# Side-chain swaps in an antibody against the MACC1 SH3 domain

A tyrosine flanked by an aspartate and a phenylalanine marks this site on the SH3 domain of metastasis-associated in colon cancer protein 1 (MACC1) from Pongo abelii. The binder was an antibody Fv, numbered sequentially along each chain. All structures and binding effects here were computed, not measured, and may be mistaken.

Target sequence: NFTNYGVTLKAVLRQSKIDYFLEYFKGDTIALLGEGKVKVIGQSKVKEWYVGVLRGKIGLVHCKNVKVISK

Starting heavy and light chains: VH: EVKLQESGPGLVAPSQSLSITCTVSGFSLIFYLDNWVRQPPGKGLEWLGMISGDGSTAYNSALKSRLSISKDNSKSQVFLKMNSLQTDDTARYYCARSGPAIILGGMDYWGQGTSVTVSS VL: DIELTQSPASLAVSLGQRATISCRASKSATYLGVNKMFWYQQKPGQPPKLLIYLASYRASGVPDRFWGSGSGTDFTLNIHPVEEEDAATYYCQHTDDNSITFGAGTKLEIK

In the starting model, the heavy chain met target D19, Y20 and I41, while the light chain lay over target L33 and I58. Each variant was built on the baseline, the leading design at that point, and compared with it.

## 1. Heavy S56D

Heavy S56D left predicted binding about the same. Neither serine nor aspartate at this CDR-H2 position held a steady contact with the target, so the new charge probably had nothing to act on. The baseline kept serine.

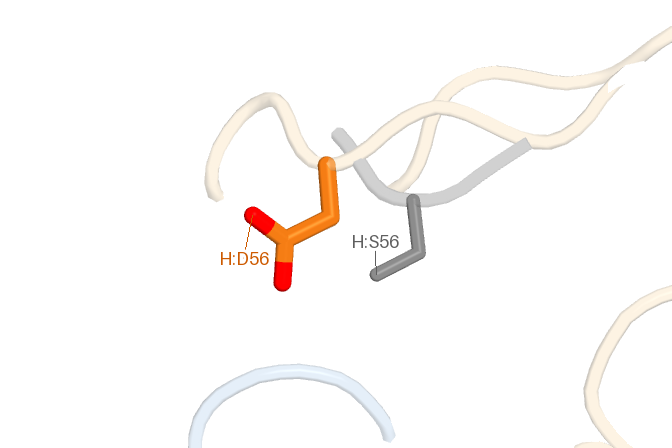
Heavy S56D, with the old side chain gray and the new one orange; target residues, blue in the close-ups, are too distant to appear here. Here and below, any dashes link polar atoms that lie close in one sampled model; the description keeps to bonds found in a majority of the models.

## 2. Heavy L104P

With heavy L104P, predicted binding was weaker. The CDR-H3 leucine had rested against target Y20 and L60, whereas the variant could not be placed with confidence. Proline has less reach and restricts the backbone, either of which could have mattered. Leucine stayed.

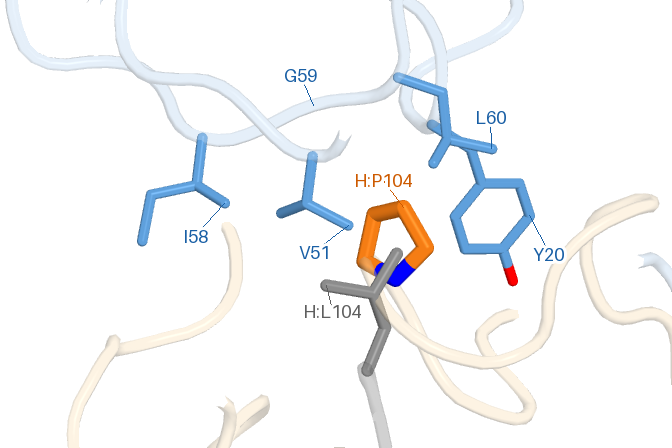
Heavy L104P beside target Y20, V51, I58, G59 and L60.

## 3. Heavy L33Y + heavy I102T

Heavy L33Y + heavy I102T was computed to be favorable. Both original residues had packed against target I41. The new CDR-H1 tyrosine still did, while the CDR-H3 threonine made no lasting contact. An aromatic face can cover an isoleucine well, but neither swap was tested alone, so the credit cannot be divided. Both entered the baseline.

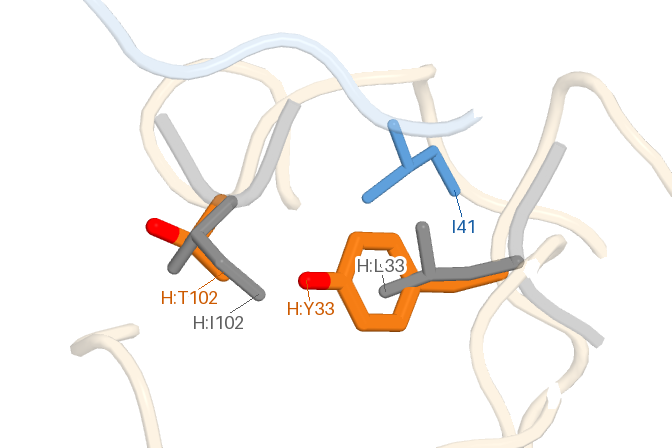
Heavy L33Y + heavy I102T around target I41.

## 4. Heavy A101G

Predicted binding was much weaker after heavy A101G. The CDR-H3 alanine had only grazed target K39, and glycine gave no reliable pose. So small a contact hardly explains the loss; glycine may instead have made the loop too flexible. The swap was dropped.

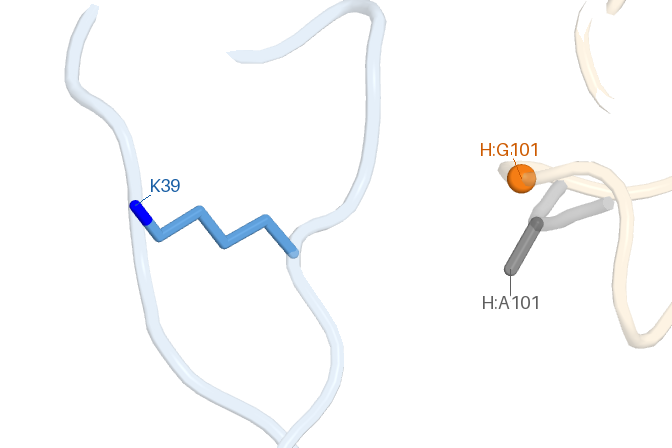
Heavy A101G next to target K39.

## 5. Heavy Y32E

Heavy Y32E was computed to be strongly unfavorable. This CDR-H1 tyrosine had hydrogen-bonded to the backbone of target D19 and packed against target D19 and Y20. The variant's placement was uncertain, but losing the ring and bringing a negative charge near an aspartate are both plausible costs. Tyrosine remained.

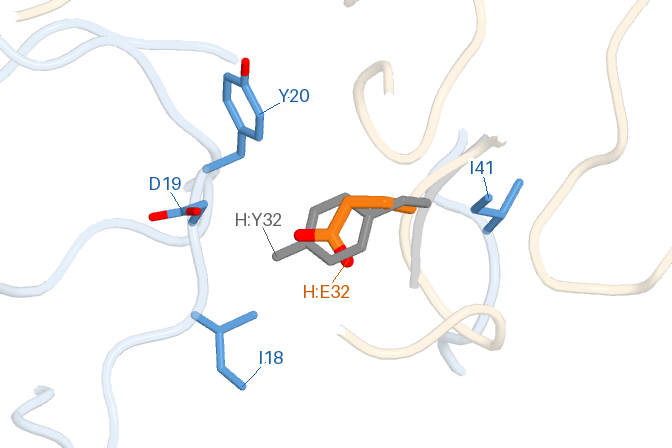
Heavy Y32E, laid onto the earlier design's pose, with target I18, D19, Y20 and I41.

## 6. Heavy Y32K

For heavy Y32K, predicted binding was also far weaker. No dependable pose emerged to replace the tyrosine's contacts with target D19 and Y20. Lysine could in principle pair with the aspartate, so poor results with both charges suggested that losing the tyrosine was the shared problem. The baseline was unchanged.

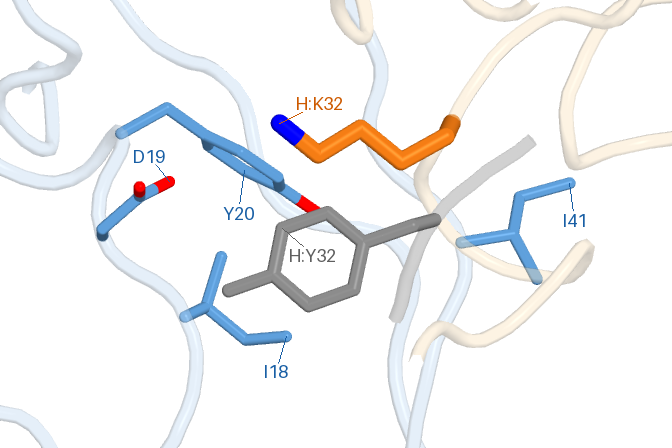
Heavy Y32K near target I18, D19, Y20 and I41.

## 7. Heavy P100F

Heavy P100F made predicted binding much weaker. The CDR-H3 proline had nestled against target Y20, F21 and L60, with a backbone-to-backbone hydrogen bond to target I41. Phenylalanine yielded no trustworthy pose. It was probably too bulky, and it also gave up proline's hold on the loop's shape. Proline was kept.

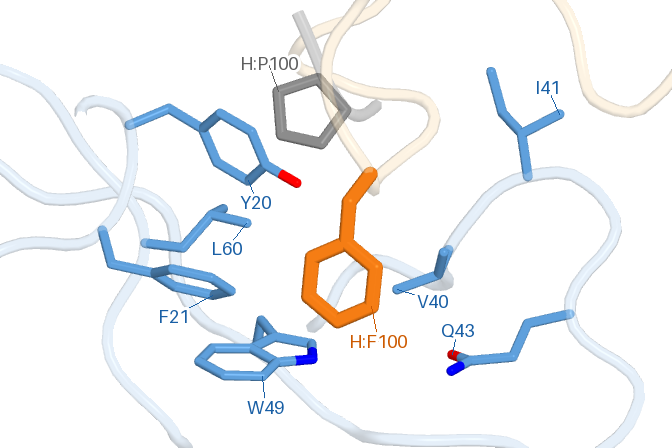
Heavy P100F among target Y20, F21, V40, I41, Q43, W49 and L60.

## 8. Light V34F

Light V34F was computed to be favorable. Valine at this CDR-L1 position had only brushed target L33 and G34, whereas phenylalanine packed against both and reached target V38 and V51. The larger ring apparently covered a nonpolar patch that valine had left open. This variant became the baseline.

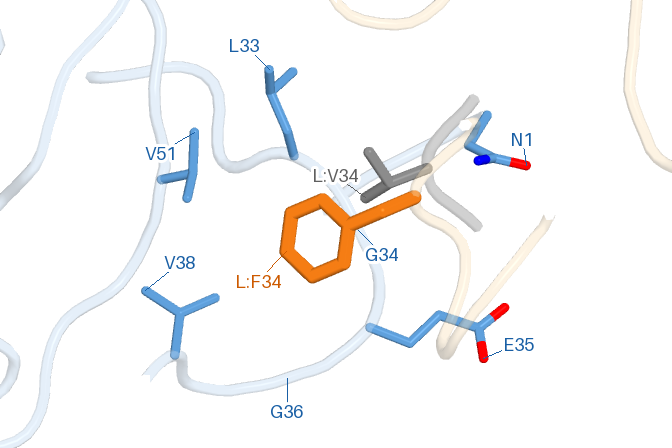
Light V34F with target N1, L33, G34, E35, G36, V38 and V51.

## 9. Heavy L104V + light N35P

Together, heavy L104V + light N35P gave far weaker predicted binding. The leucine had packed against target Y20, I58 and L60; valine kept Y20 but traded the others for target V51. In CDR-L1, proline lost the asparagine's faint touch on target N1.

Elsewhere, heavy R97 stopped packing against target D19, and light Y53 lost its hydrogen bond and packing with target Y20. Either swap could have caused the damage, and neither was retained.

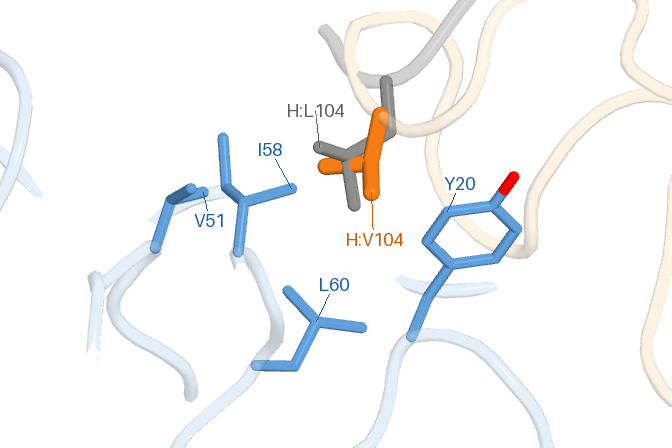
Heavy L104V with target Y20, V51, I58 and L60.

## 10. Heavy A101T

Predicted binding was stronger with heavy A101T. Where alanine had scarcely met target K39, threonine formed a hydrogen bond to its backbone. That bond likely helped, and a branched side chain may also have steadied the loop, which would fit the poor result with glycine. Threonine joined the baseline.

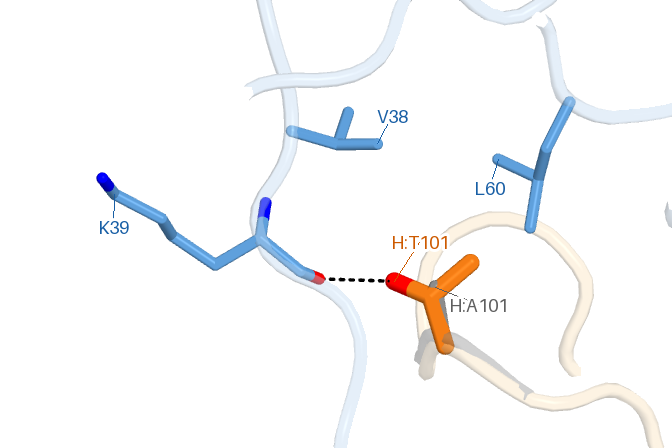
Heavy A101T beside target V38, K39 and L60.

## 11. Light F34Q

Light F34Q was computed to be highly unfavorable. Glutamine hydrogen-bonded to the backbone of target L33 but gave up the ring's packing against target L33, G34, V38 and V51. Heavy T101 gained contact with target V40, yet its bond to target K39 disappeared, as did the one between heavy P100 and target I41. A polar bond seemed a poor substitute for nonpolar coverage, and phenylalanine stayed.

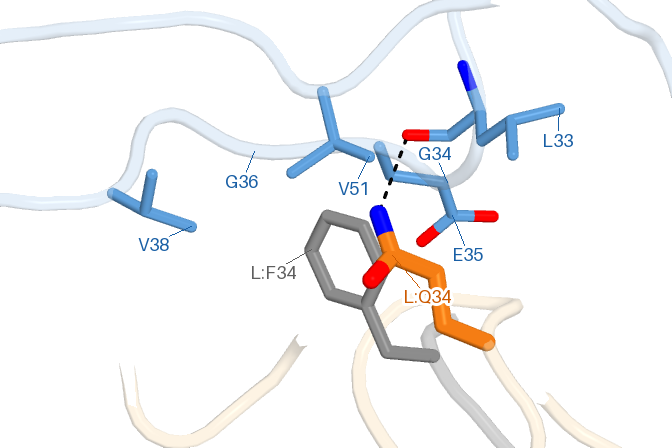
Light F34Q with target L33, G34, E35, G36, V38 and V51.

## 12. Heavy Y33I

After heavy Y33I, predicted binding was weaker. Tyrosine had leaned on target I41, but isoleucine made no steady contact, although heavy S52 picked up some packing there. Leucine had also reached I41, so isoleucine's branching close to the backbone may have been the difficulty. The baseline kept tyrosine.

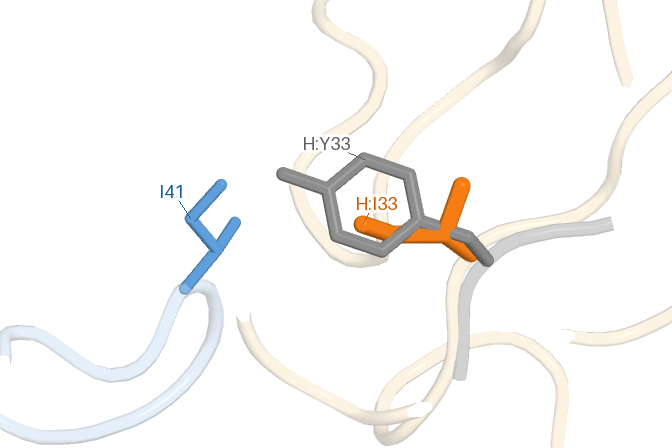
Heavy Y33I next to target I41.

## 13. Heavy L104I

Heavy L104I proved strongly unfavorable in the computation. Isoleucine still met target Y20 and L60 but exchanged target I58 for V51. Heavy T101 gained packing on target V40, and the heavy G105 backbone bonded to target Y20. However, heavy Y32 stopped packing against Y20, while heavy Y33 lost its packing and heavy P100 its hydrogen bond with target I41.

Leucine and isoleucine are isomers, so shape was the likely cause: moving the branch seems to have shifted the surrounding interface. Leucine was retained.

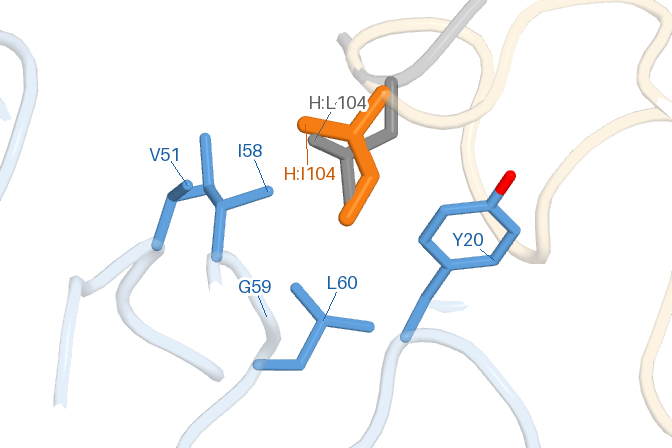
Heavy L104I among target Y20, V51, I58, G59 and L60.

## 14. Heavy G99K + light F34T

Predicted binding was much weaker for heavy G99K + light F34T. The CDR-H3 lysine packed against target Y20, which glycine had merely skimmed, but threonine kept only a trace of the phenylalanine's contact with target L33 and G34.

New hydrogen bonds joined the heavy F31 backbone to target Y20 and heavy Y32 to target D19, and heavy I103 reached target E35. Meanwhile, heavy Y32 and R97 lost packing on target D19, and heavy P100 on target F21. Removing the ring fits the earlier results at light 34, though the lysine may share the blame. Both swaps were discarded.

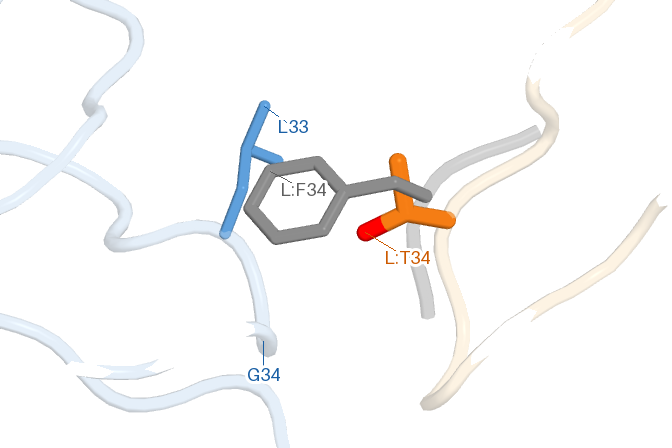
Light F34T, with the old binder laid onto the new pose, near target L33 and G34.

## 15. Light L54K

Light L54K was computed to be very unfavorable. The CDR-L2 leucine had sat just within reach of target L33 and I58, and the lysine variant had no convincing pose. Such slight contacts do not explain the loss, although a charge may be costly beside these nonpolar residues. Leucine remained.

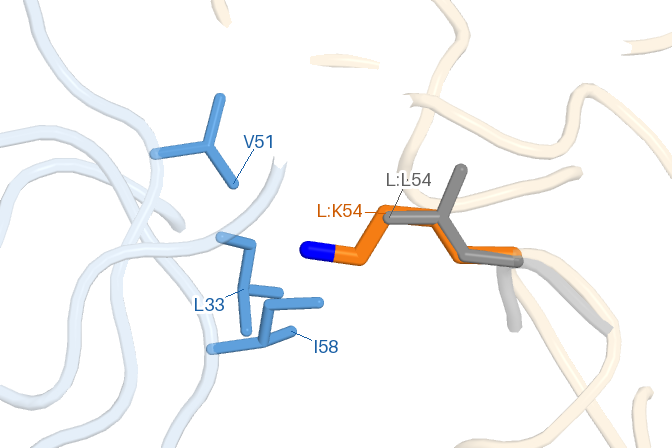
Light L54K, laid onto the earlier design's pose, with target L33, V51 and I58.

## 16. Heavy Y32F

Heavy Y32F made little difference to predicted binding. Phenylalanine lost the hydrogen bond to the target D19 backbone but kept the packing against target D19 and Y20 and added target I18. Heavy S52 also gained contact with target I41. Set beside glutamate and lysine, this suggested that the ring mattered more than the hydroxyl. The baseline kept tyrosine.

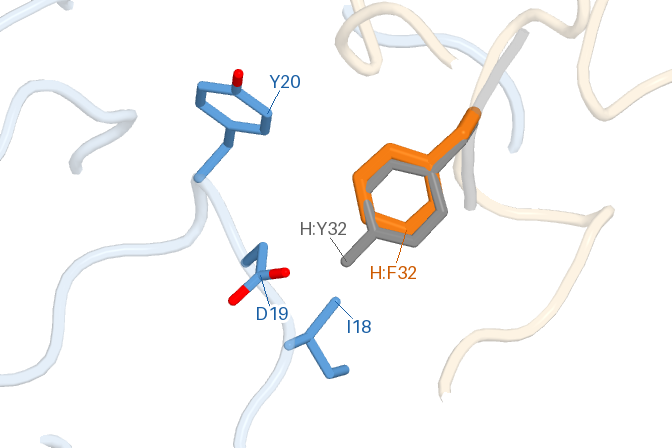
Heavy Y32F against target I18, D19 and Y20.

## 17. Heavy G53F

With heavy G53F, predicted binding was far weaker. The CDR-H2 glycine had hardly touched target I41, while phenylalanine packed against target V40 and I41, and heavy D54 lost its hold on I41. Those contacts alone do not account for the drop; the ring may have crowded the loop or forced a backbone shape change. Glycine stayed.

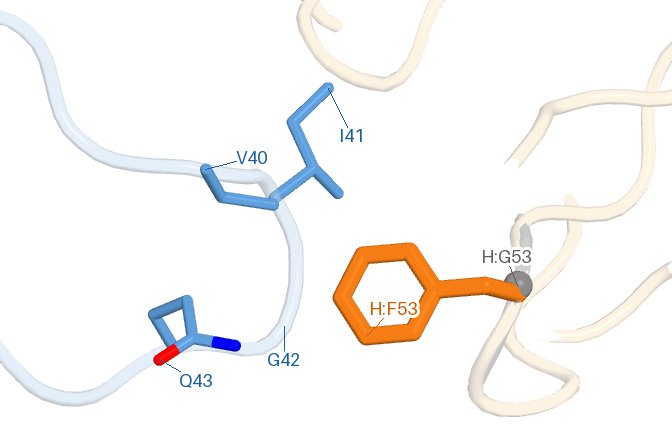
Heavy G53F near target V40, I41, G42 and Q43.

## The resulting design

The best design was the baseline from variant 10, carrying heavy L33Y + heavy A101T + heavy I102T + light V34F. Its predicted binding was far stronger than the start's, with moderate confidence in the modelled interface.

Final heavy and light chains: VH: EVKLQESGPGLVAPSQSLSITCTVSGFSLIFYYDNWVRQPPGKGLEWLGMISGDGSTAYNSALKSRLSISKDNSKSQVFLKMNSLQTDDTARYYCARSGPTTILGGMDYWGQGTSVTVSS VL: DIELTQSPASLAVSLGQRATISCRASKSATYLGFNKMFWYQQKPGQPPKLLIYLASYRASGVPDRFWGSGSGTDFTLNIHPVEEEDAATYYCQHTDDNSITFGAGTKLEIK

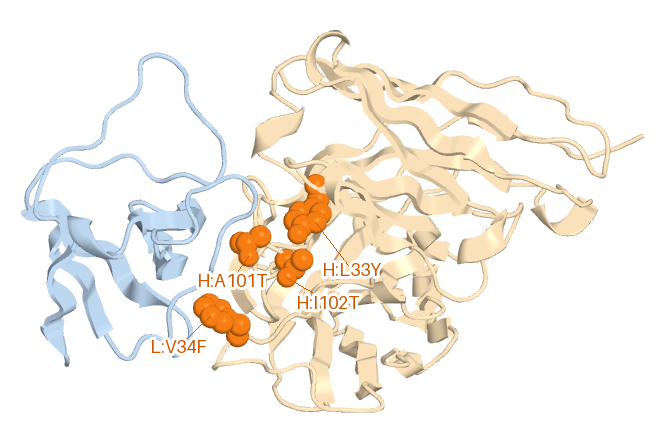
The final complex, target pale blue and binder pale orange, with side chains that differ from the start as orange spheres.

## What this target wants

Around target Y20, the predictions favored closely fitted shapes: an aromatic ring at heavy 32, proline at heavy 100, and leucine at heavy 104, which also reached target I58 and L60. Heavy D108 and light Y53 hydrogen-bonded to target Y20, and heavy R97 formed a salt bridge with target D19, though none was swapped.

Farther out, the predictions favored phenylalanine at light 34 over the patch of target L33, G34, V38 and V51, threonine at heavy 101 for the target K39 backbone, and tyrosine over isoleucine at heavy 33 against target I41.

They argued against charges at heavy 32 or light 54, polar replacements at light 34, glycine at heavy 101, a bulky ring at heavy 53 or 100, and even a close relative of leucine at heavy 104.